Q: What are the two sequences?

A: The target is an ACT domain-containing protein from Candidatus Micrarchaeota: MKEITIFAKDRVGLLADITEMMGRNGINIEFLSGEAVAGIAVLHMTFSNELAAVSLLEREGFTVISSEIMVLRIPNKPGEVGRISRTLSKEGINIQNIYFMGEKAKHGFFAVKVDRHDDAKEILKKYISKRNIAGVG

The starting design is a 78-residue minibinder: QPLEADFTREELEAAVKDPEAYRKLIERLAEEAGLSPEEFFEEFLPVAAEIAKKDLGGDDAEEFLSGLLANYQDYLNQ

Modelled complex:
Amino acid sequence: MKEITIFAKDRVGLLADITEMMGRNGINIEFLSGEAVAGIAVLHMTFSNELAAVSLLEREGFTVISSEIMVLRIPNKPGEVGRISRTLSKEGINIQNIYFMGEKAKHGFFAVKVDRHDDAKEILKKYISKRNIAGVG
Amino acid sequence: QPLEADFTREELEAAVKDPEAYRKLIERLAEEAGLSPEEFFEEFLPVAAEIAKKDLGGDDAEEFLSGLLANYQDYLNQ
């Protein structure tokens, strides 16, 4: 699964323009987070059709980066996320972003981005879910 | 001309990791381009992104650009 990061000059209506463009093209935004740093908008998104979304963004002149992201299905048990975080830390793997996607069947679903994706994916393979957030709630 | 800026990969890598290295690089390049540091950064960011995507791949490119942007923010706040 890919997370798309958009770097653009921050302006009024930027997010509205992107979301309307995606809607006109039948592309759902599954997750969105954003910040502005020194007048630059940094938007993190996942899409129902990532290839189409990237193509549209690049056509419109946006700077976009695709990164690997994993979806974890974690038991709703106190300390379980902390244990997983410690496990990655002991292997020298940094969690760059983590998003709570929702809860289903006594499990929490998390989208997790790390600096060493393939290594983390192997370590955490029992938690890996192929479900995106549209299936969670 | 922002795209004619003369820098090495080592200078760019240092600028991502060290705010002082960032300051020295950007002030030199902006002066050479005849731009303010802010104007230069707006032209520089897409160029740095293409270099990072080509050389590092997506995951490492995002970390690289985030580091560059953090140092730009530090520069503006001094």
């Amino acid at each position: 699964m890919k997370e798309i990061t958009i770097f653009a000059k921050d302006r009024v209506g930027l997010l509205a323009d992107i979301t309307e463009m995606m809607g006109r093209n039948g592309i759902n935004i599954e997750f969105l987070s954003g910040e502005a740093v020194a007048g630059i908008a940094v938007l993190h998104m996942t899409f129902s059709n990532e290839l189409a979304a990237v193509s549209l963004l690049e056509r419109e002149g946006f700077t976009v980066i695709s990164s690997e992201i994993m979806v974890l299905r974690i038991p709703n048990k106190p300390g379980e996320v902390g244990r997983i975080s410690r496990t990655l830390s002991k292997e020298g793997i940094n969690i760059q972003n983590i998003y709570f996607m929702g809860e289903k069947a006594k499990h929490g679903f998390f989208a997790v981005k790390v600096d060493r994706h393939d290594d983390a994916k192997e370590i955490l393979k029992k938690y890996i879910s192929k479900r995106n957030i549209a299936g969670v709630g | 001309q922002p795209l004619e800026a003369d820098f090495t990969r080592e200078e760019l890598e240092a600028a991502v990791k060290d705010p002082e290295a960032y300051r020295k690089l950007i002030e030199r390049l902006a002066e050479e381009a005849g731009l303010s540091p802010e104007e230069f950064f707006e032209e520089f960011l897409p160029v740095a992104a293409e270099i990072a995507k080509k050389d590092l791949g997506g995951d490492d490119a995002e970390e690289f650009l985030s580091g560059l942007l953090a140092n730009y923010q530090d520069y503006l706040n001094q």

Q: Where do they meet?

A: The binder's third and fourth helices lie against a site made mostly of strands. There the target offers nonpolar Phe7, Val37, Ala38, Ile40 and Ile65, alongside polar Thr5, Lys9, Ser67, Glu68 and Lys113. All structures here are models, so every effect on binding is a prediction, not a measurement. Each mutant is made from the best binder so far, called the working design, and compared with it.

Q: In helix 4, Leu69 rests on the target's Phe7, Val37 and Ile40, Gln73 meets its Val37, and Asp60 has no steady partner. How does Asp60→Met/Leu69→Gln/Gln73→Phe change affinity?

A: It probably lowers it greatly, and the model cannot place the binder reliably. Putting a polar amide on a nonpolar patch at position 69 is a plausible cause, though the changes are not separated.

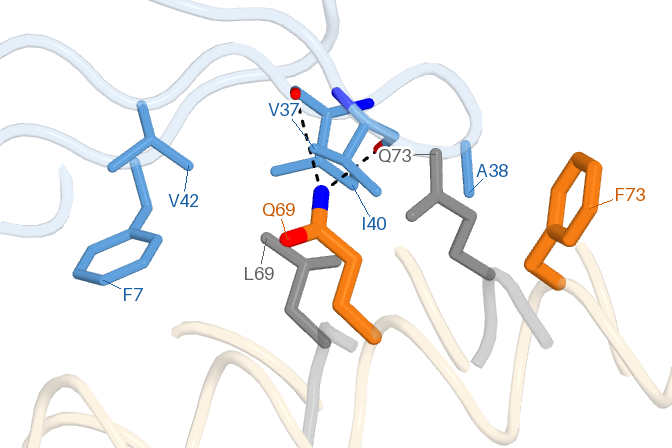
Leu69→Gln and Gln73→Phe near the target's Phe7, Val37 and Ile40, with old side chains gray, new ones orange and target residues blue. Each close-up shows one of several predicted models, with close polar atoms joined by dashes; only those that persist from model to model count as bonds in the text.

Q: Asp59, in helix 4, lies against the target's Ser67 and Glu68 and hydrogen-bonds to the Glu68 backbone. Does Asp59→Asn enhance binding?

A: Yes, predicted binding improves, and this becomes the working design. Asn59 keeps those contacts and adds hydrogen bonds to the target's Val114 backbone and, through its own backbone, to the target's Gln96. The amide can donate hydrogen bonds, which aspartate cannot, and it probably helps to remove a negative charge near the target's Glu68 and Asp115.

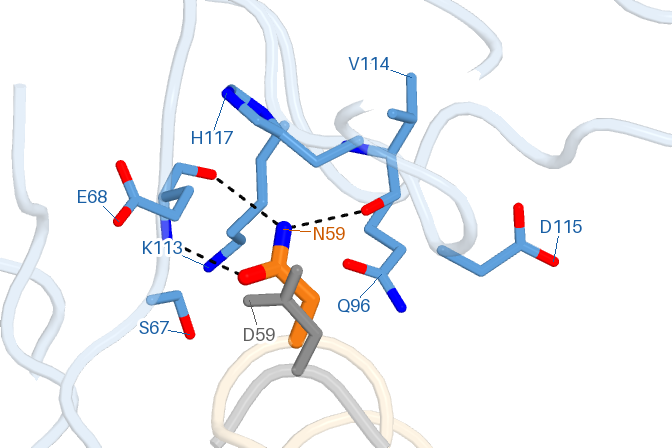
Asp59→Asn among the target's Ser67, Glu68, Gln96 and Val114.

Q: Gly58's backbone hydrogen-bonds to the target's Ser67, Leu65 covers the target's Phe7 and Ile65, and Leu69 also meets that Phe7. Where does Gly58→Phe/Leu65→Tyr/Leu69→Ile stand?

A: Far behind the working design in predicted binding, with no dependable docked structure. Aromatic rings replacing glycine and leucine may crowd the interface, but no single change can be blamed.

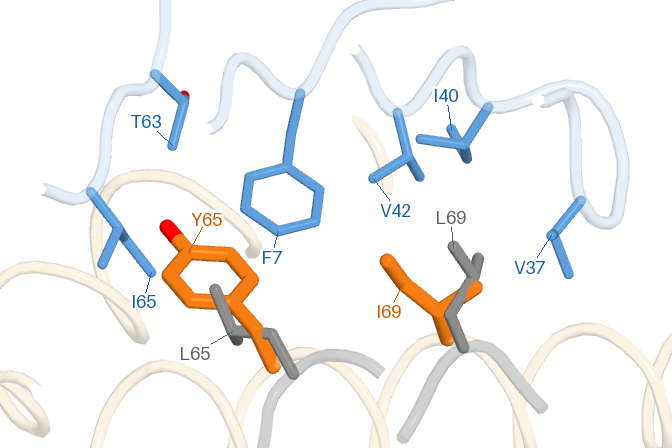
Leu65→Tyr and Leu69→Ile by the target's Phe7, Ile40 and Ile65.

Q: Glu42, in helix 3, forms a salt bridge with the target's Lys9. Glu62, in helix 4, forms one with the target's Lys113 and hydrogen-bonds to its Thr5, His44 and Ser67. Does Glu42→Leu/Glu62→Gln/Leu69→Tyr make the association less stable?

A: Yes, the predicted association is much less stable. Both salt bridges go, although Gln62 hydrogen-bonds to the target's Lys113 and Leu42 reaches its Ile40. Tyr69 hydrogen-bonds to the backbone of the target's Val37 and Ile40 but leaves Phe7. Losing that nonpolar fit may contribute.

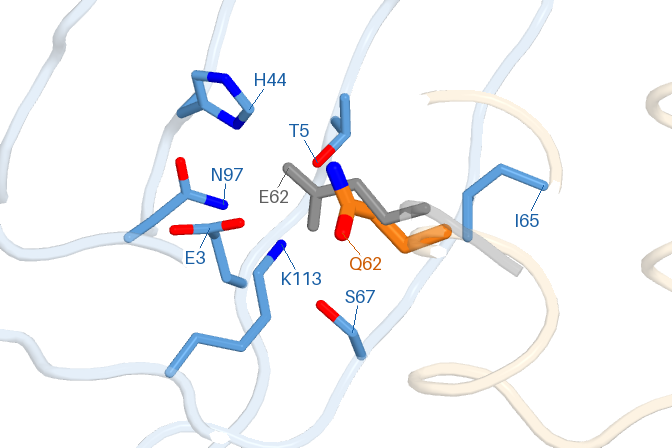
Glu62→Gln near the target's Thr5, His44, Ser67 and Lys113.

Q: Compared with the working design, does Leu69→Val alone, on the target's Phe7, Val37 and Ile40, improve binding?

A: No, predicted binding declines. Valine reaches the same residues, but the binder's Glu62 loses its hydrogen bonds to the target's Thr5 and Ser67. The shorter side chain may fill the space less well and shift the helix.

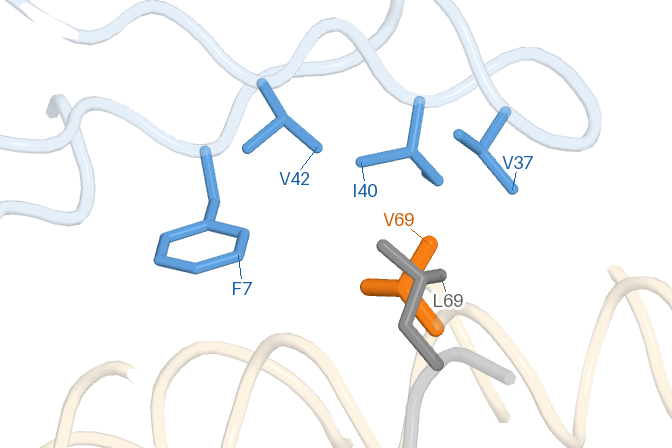
Leu69→Val against the target's Phe7, Val37 and Ile40.

Q: Lys53, in helix 3, hydrogen-bonds to the target's Val64 backbone and touches its Ile65. Glu63 hydrogen-bonds to the target's Gln96, and Gln73 meets its Val37 and Ala38. What does Lys53→Asp/Glu63→Asn/Gln73→Glu do to affinity?

A: It probably lowers it sharply. Asn63 keeps its hydrogen bond, but Asp53 loses the one to the target's Val64, Glu73 leaves the target's Ala38, and Asn59 lets go of the target's Val114. An acid at 53 may also be unwelcome near the target's Glu58, though that change is not isolated.

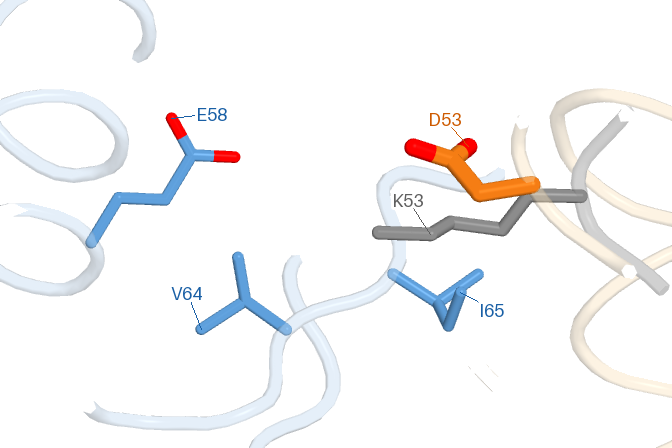
Lys53→Asp beside the target's Glu58, Val64 and Ile65.

Q: Phe41, in helix 3, grazes the target's Ile40, while Gly58 and Glu62 both hydrogen-bond to its Ser67. Does Phe41→Arg/Gly58→Arg/Glu62→Ser strengthen binding?

A: No, it is expected to weaken it greatly, and the binder finds no reliable position. Arginine may be too bulky for the glycine site or a poor substitute for a hydrophobic ring, but there are no contacts to settle the matter.

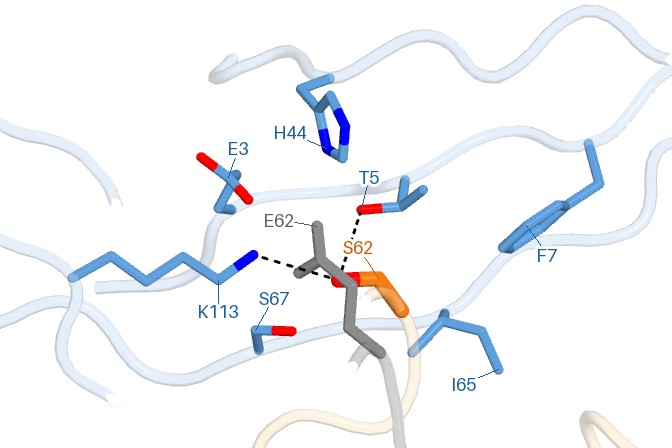
Glu62→Ser near the target's Thr5, His44, Ser67 and Lys113.

Q: Asp60 just brushes the target's Asp115, Glu62 pairs with its Lys113, and Leu65 lies over its Phe7 and Ile65. Where does Asp60→Asn/Glu62→Gln/Leu65→Tyr fall?

A: Far behind in the predictions, without a trustworthy complex. Tyrosine at 65 is again present, so its size and hydroxyl are suspects, but again it comes with other changes.

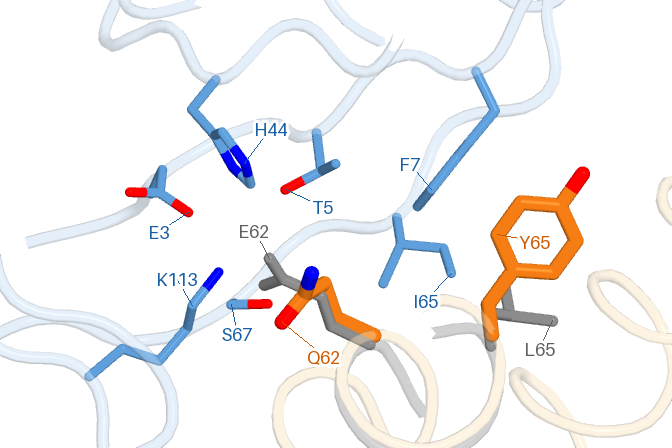
Glu62→Gln and Leu65→Tyr by the target's Thr5, Phe7, Ile65 and Lys113.

Q: Glu62 pairs with the target's Lys113 but also sits near its like-charged Glu3. Does Glu62→Arg destabilize the association?

A: No, predicted stability is about the same, and the change is not kept. Arg62 forms a salt bridge with the target's Glu3 and hydrogen-bonds to its Thr5, His44, Asn97 and Tyr99, while the binder's Gly58 and Asn59 lose their bonds to the target's Ser67 and Val114. Gains and losses seem to cancel, and with opposite charges nearby, the site appears to accept either sign.

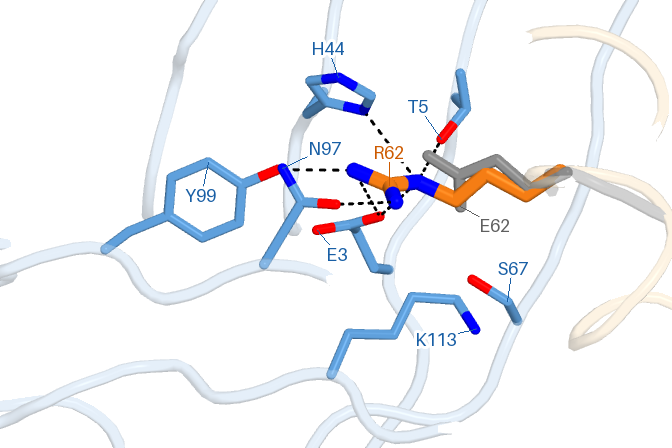
Glu62→Arg among the target's Glu3, Thr5, Asn97, Tyr99 and Lys113.

Q: Leu45, in helix 3, only skims the target's Phe7 and Ile40. Does Leu45→Ile bind better than the working design?

A: No, predicted binding declines steeply. Ile45 lightly touches the target's Phe7 and Thr63, and the binder's Glu62 loses its hydrogen bond to the target's Thr5. These small differences hardly explain the size of the drop. Branching next to the backbone may suit the helix poorly.

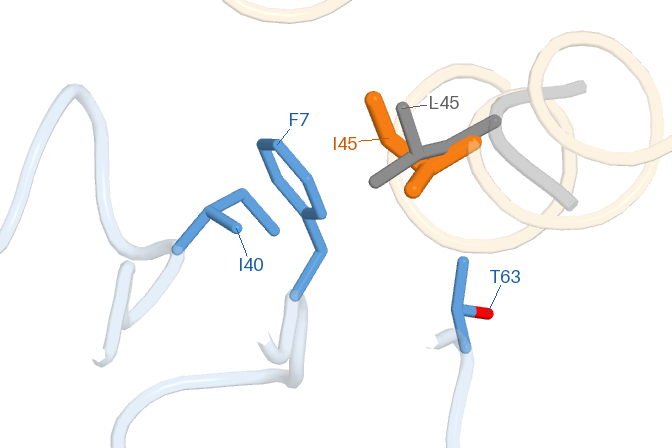
Leu45→Ile near the target's Phe7, Ile40 and Thr63.

Q: How does Leu45→Val, at that same light contact with the target's Phe7 and Ile40, affect affinity?

A: It probably lowers it a great deal. Val45 only grazes the target's Phe7, and Glu62 loses its bonds to the target's Thr5 and Ser67. Valine also branches early, so leucine's shape may help seat the binder's helices.

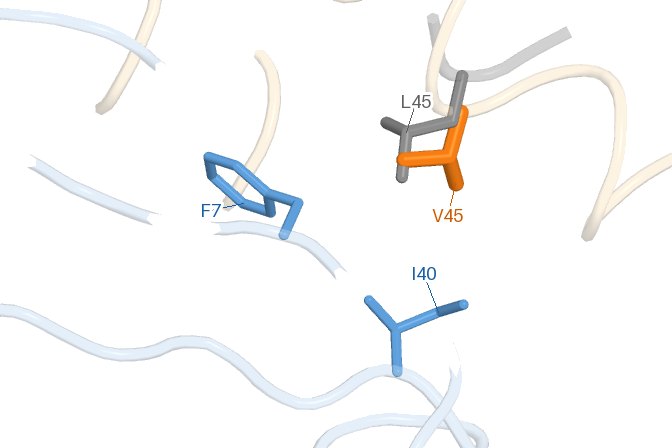
Leu45→Val near the target's Phe7 and Ile40.

Q: The binder's Arg9, in helix 1, has no steady target contact. Glu62 holds its polar network around the target's Thr5 and Lys113, and Tyr72 leans on the target's Ala38. Does Arg9→Lys/Glu62→Val/Tyr72→Ala enhance binding?

A: Yes, modelled binding is stronger, and all three changes enter the working design. Val62 gives up the polar network and nestles against the target's Thr5 and Ile65. Ala72 just brushes the target's Ala38, whose backbone now hydrogen-bonds to Gln73, and the binder's residue 9 stays out of contact. Valine may extend the nonpolar interface and spare the cost of burying a charge, but the credit belongs to the set.

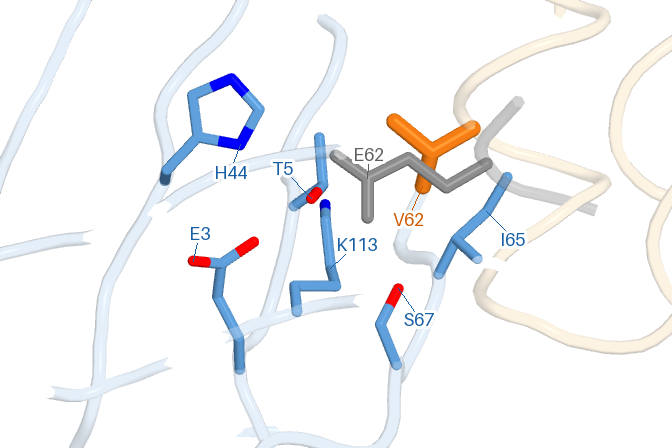
Glu62→Val by the target's Thr5, Ile65 and Lys113.

Q: Leu69 still spans the target's Phe7, Val37 and Ile40. Where does Leu69→Ala stand against this working design?

A: Far behind in predicted binding. Of those partners alanine keeps only Val37, and Gly58 loses its bond to the target's Ser67. A methyl group probably leaves a gap, in line with the milder loss for valine.

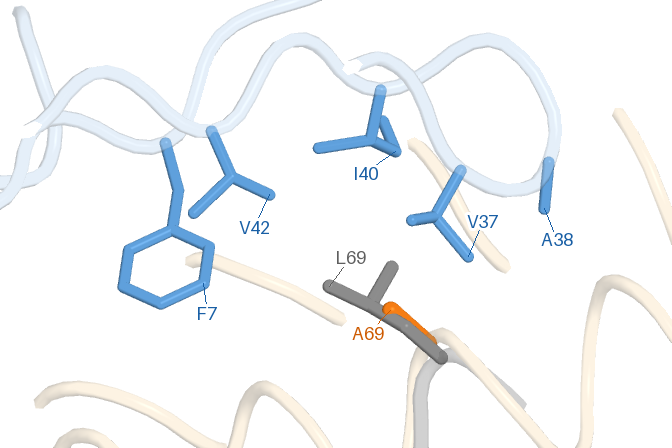
Leu69→Ala facing the target's Phe7, Val37 and Ile40.

Q: Ala61 and Leu65 touch the target's Ile65, and Leu65 and Leu69 share its Phe7. Does Ala61→His/Leu65→Tyr/Leu69→Trp make the association less stable?

A: Yes, far less stable by prediction, with no credible binding arrangement. Every change enlarges a side chain on the contact face of helix 4, so together they may hold it off the target.

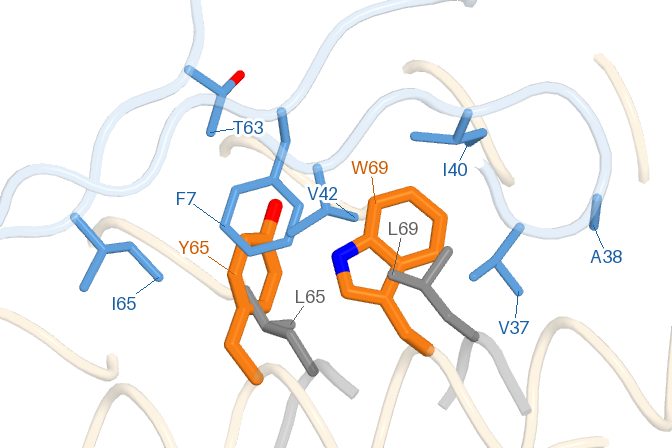
Leu65→Tyr and Leu69→Trp by the target's Phe7, Val37, Ile40 and Ile65.

Q: Leu45 now sits firmly on the target's Phe7 and Ile40. Is binding improved with Leu45→Pro?

A: No, computed binding falls a long way. Pro45 touches the target's Phe7, Ala8 and Ile40, and its backbone hydrogen-bonds to the target's Thr63, but Glu42 loses its salt bridge to the target's Lys9. Proline probably distorts helix 3; like isoleucine and valine, it is a poorer helix former than leucine.

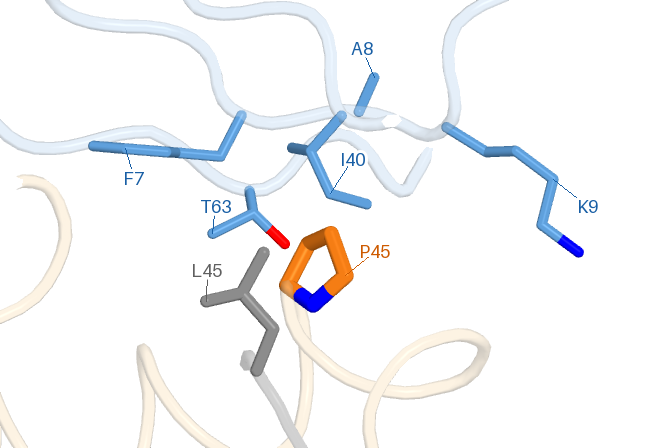
Leu45→Pro among the target's Phe7, Ala8, Ile40 and Thr63.

Q: How does Glu42→Gln, at the salt bridge with the target's Lys9, change affinity?

A: It probably leaves it about unchanged, and Glu42 stays. Gln42 still lies against the lysine without the charge pairing, which suggests that this salt bridge contributes little.

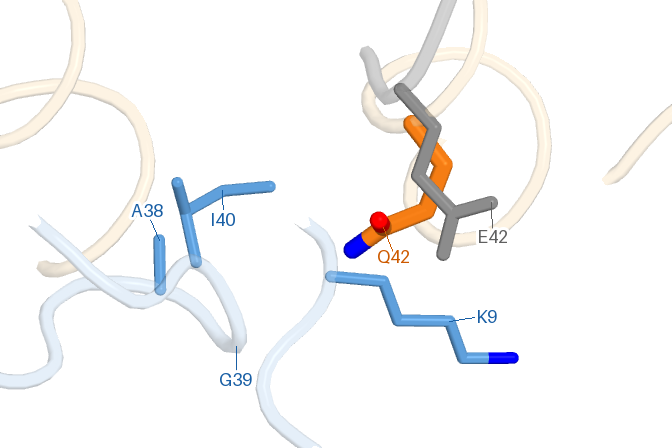
Glu42→Gln beside the target's Lys9 and Ile40.

Q: Asn59 hydrogen-bonds to the backbone of the target's Glu68 and Val114, Ala61 touches its Ile65, and Leu69 covers its Phe7, Val37 and Ile40. Does Asn59→Ser/Ala61→Met/Leu69→Trp enhance binding?

A: No, predicted binding is greatly reduced, and the binder's placement is uncertain. Serine may be too short for asparagine's bonds, and methionine and tryptophan too large, though their effects cannot be told apart.

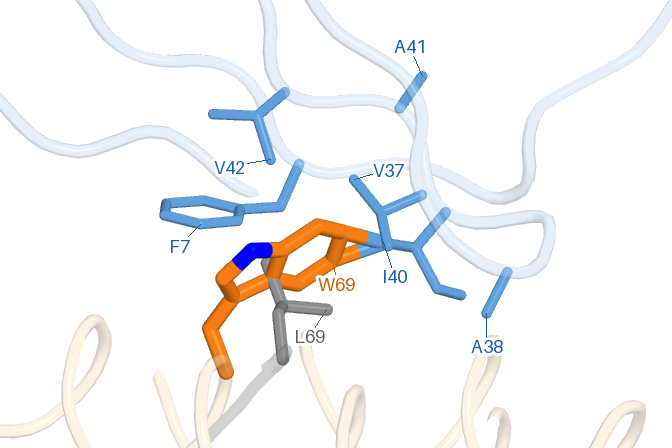
Leu69→Trp near the target's Phe7, Val37 and Ile40.

Q: Which design is best overall?

A: The one carrying Arg9→Lys/Asp59→Asn/Glu62→Val/Tyr72→Ala, predicted to bind far better than the start and with a confidently modelled interface: QPLEADFTKEELEAAVKDPEAYRKLIERLAEEAGLSPEEFFEEFLPVAAEIAKKDLGGNDAVEFLSGLLANAQDYLNQ

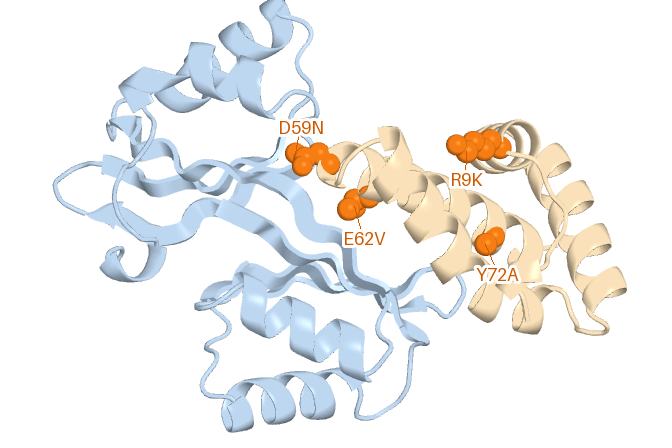
The final complex, with the target pale blue, the binder pale orange and side chains that differ from the start as orange spheres.

Q: What does this target want from a binder?

A: The predictions favor a close-fitting nonpolar face over the target's Phe7, Val37, Ile40 and Ile65. Leucine is preferred at binder positions 45 and 69, where every single replacement loses ground. Leu65 and a small Ala61 complete that face, although they are changed only in combinations.

Beside it, the models favor neutral Asn59 over aspartate, hydrogen-bonding to the backbone of the target's Glu68 and Val114. The best design also keeps Gly58, Lys53 and Gln73, which hydrogen-bond to the target's Ser67, Val64 and Ala38 respectively. Salt bridges seem to matter less: position 42 accepts glutamine, and position 62 accepts either charge or, as part of the best combination, valine.

The predictions argue against shortening Leu69 and against isoleucine, valine or proline at 45. With less certainty, they also disfavor bulky side chains at 58, 61, 65 and 69, a polar one at 69, and an acid at 53.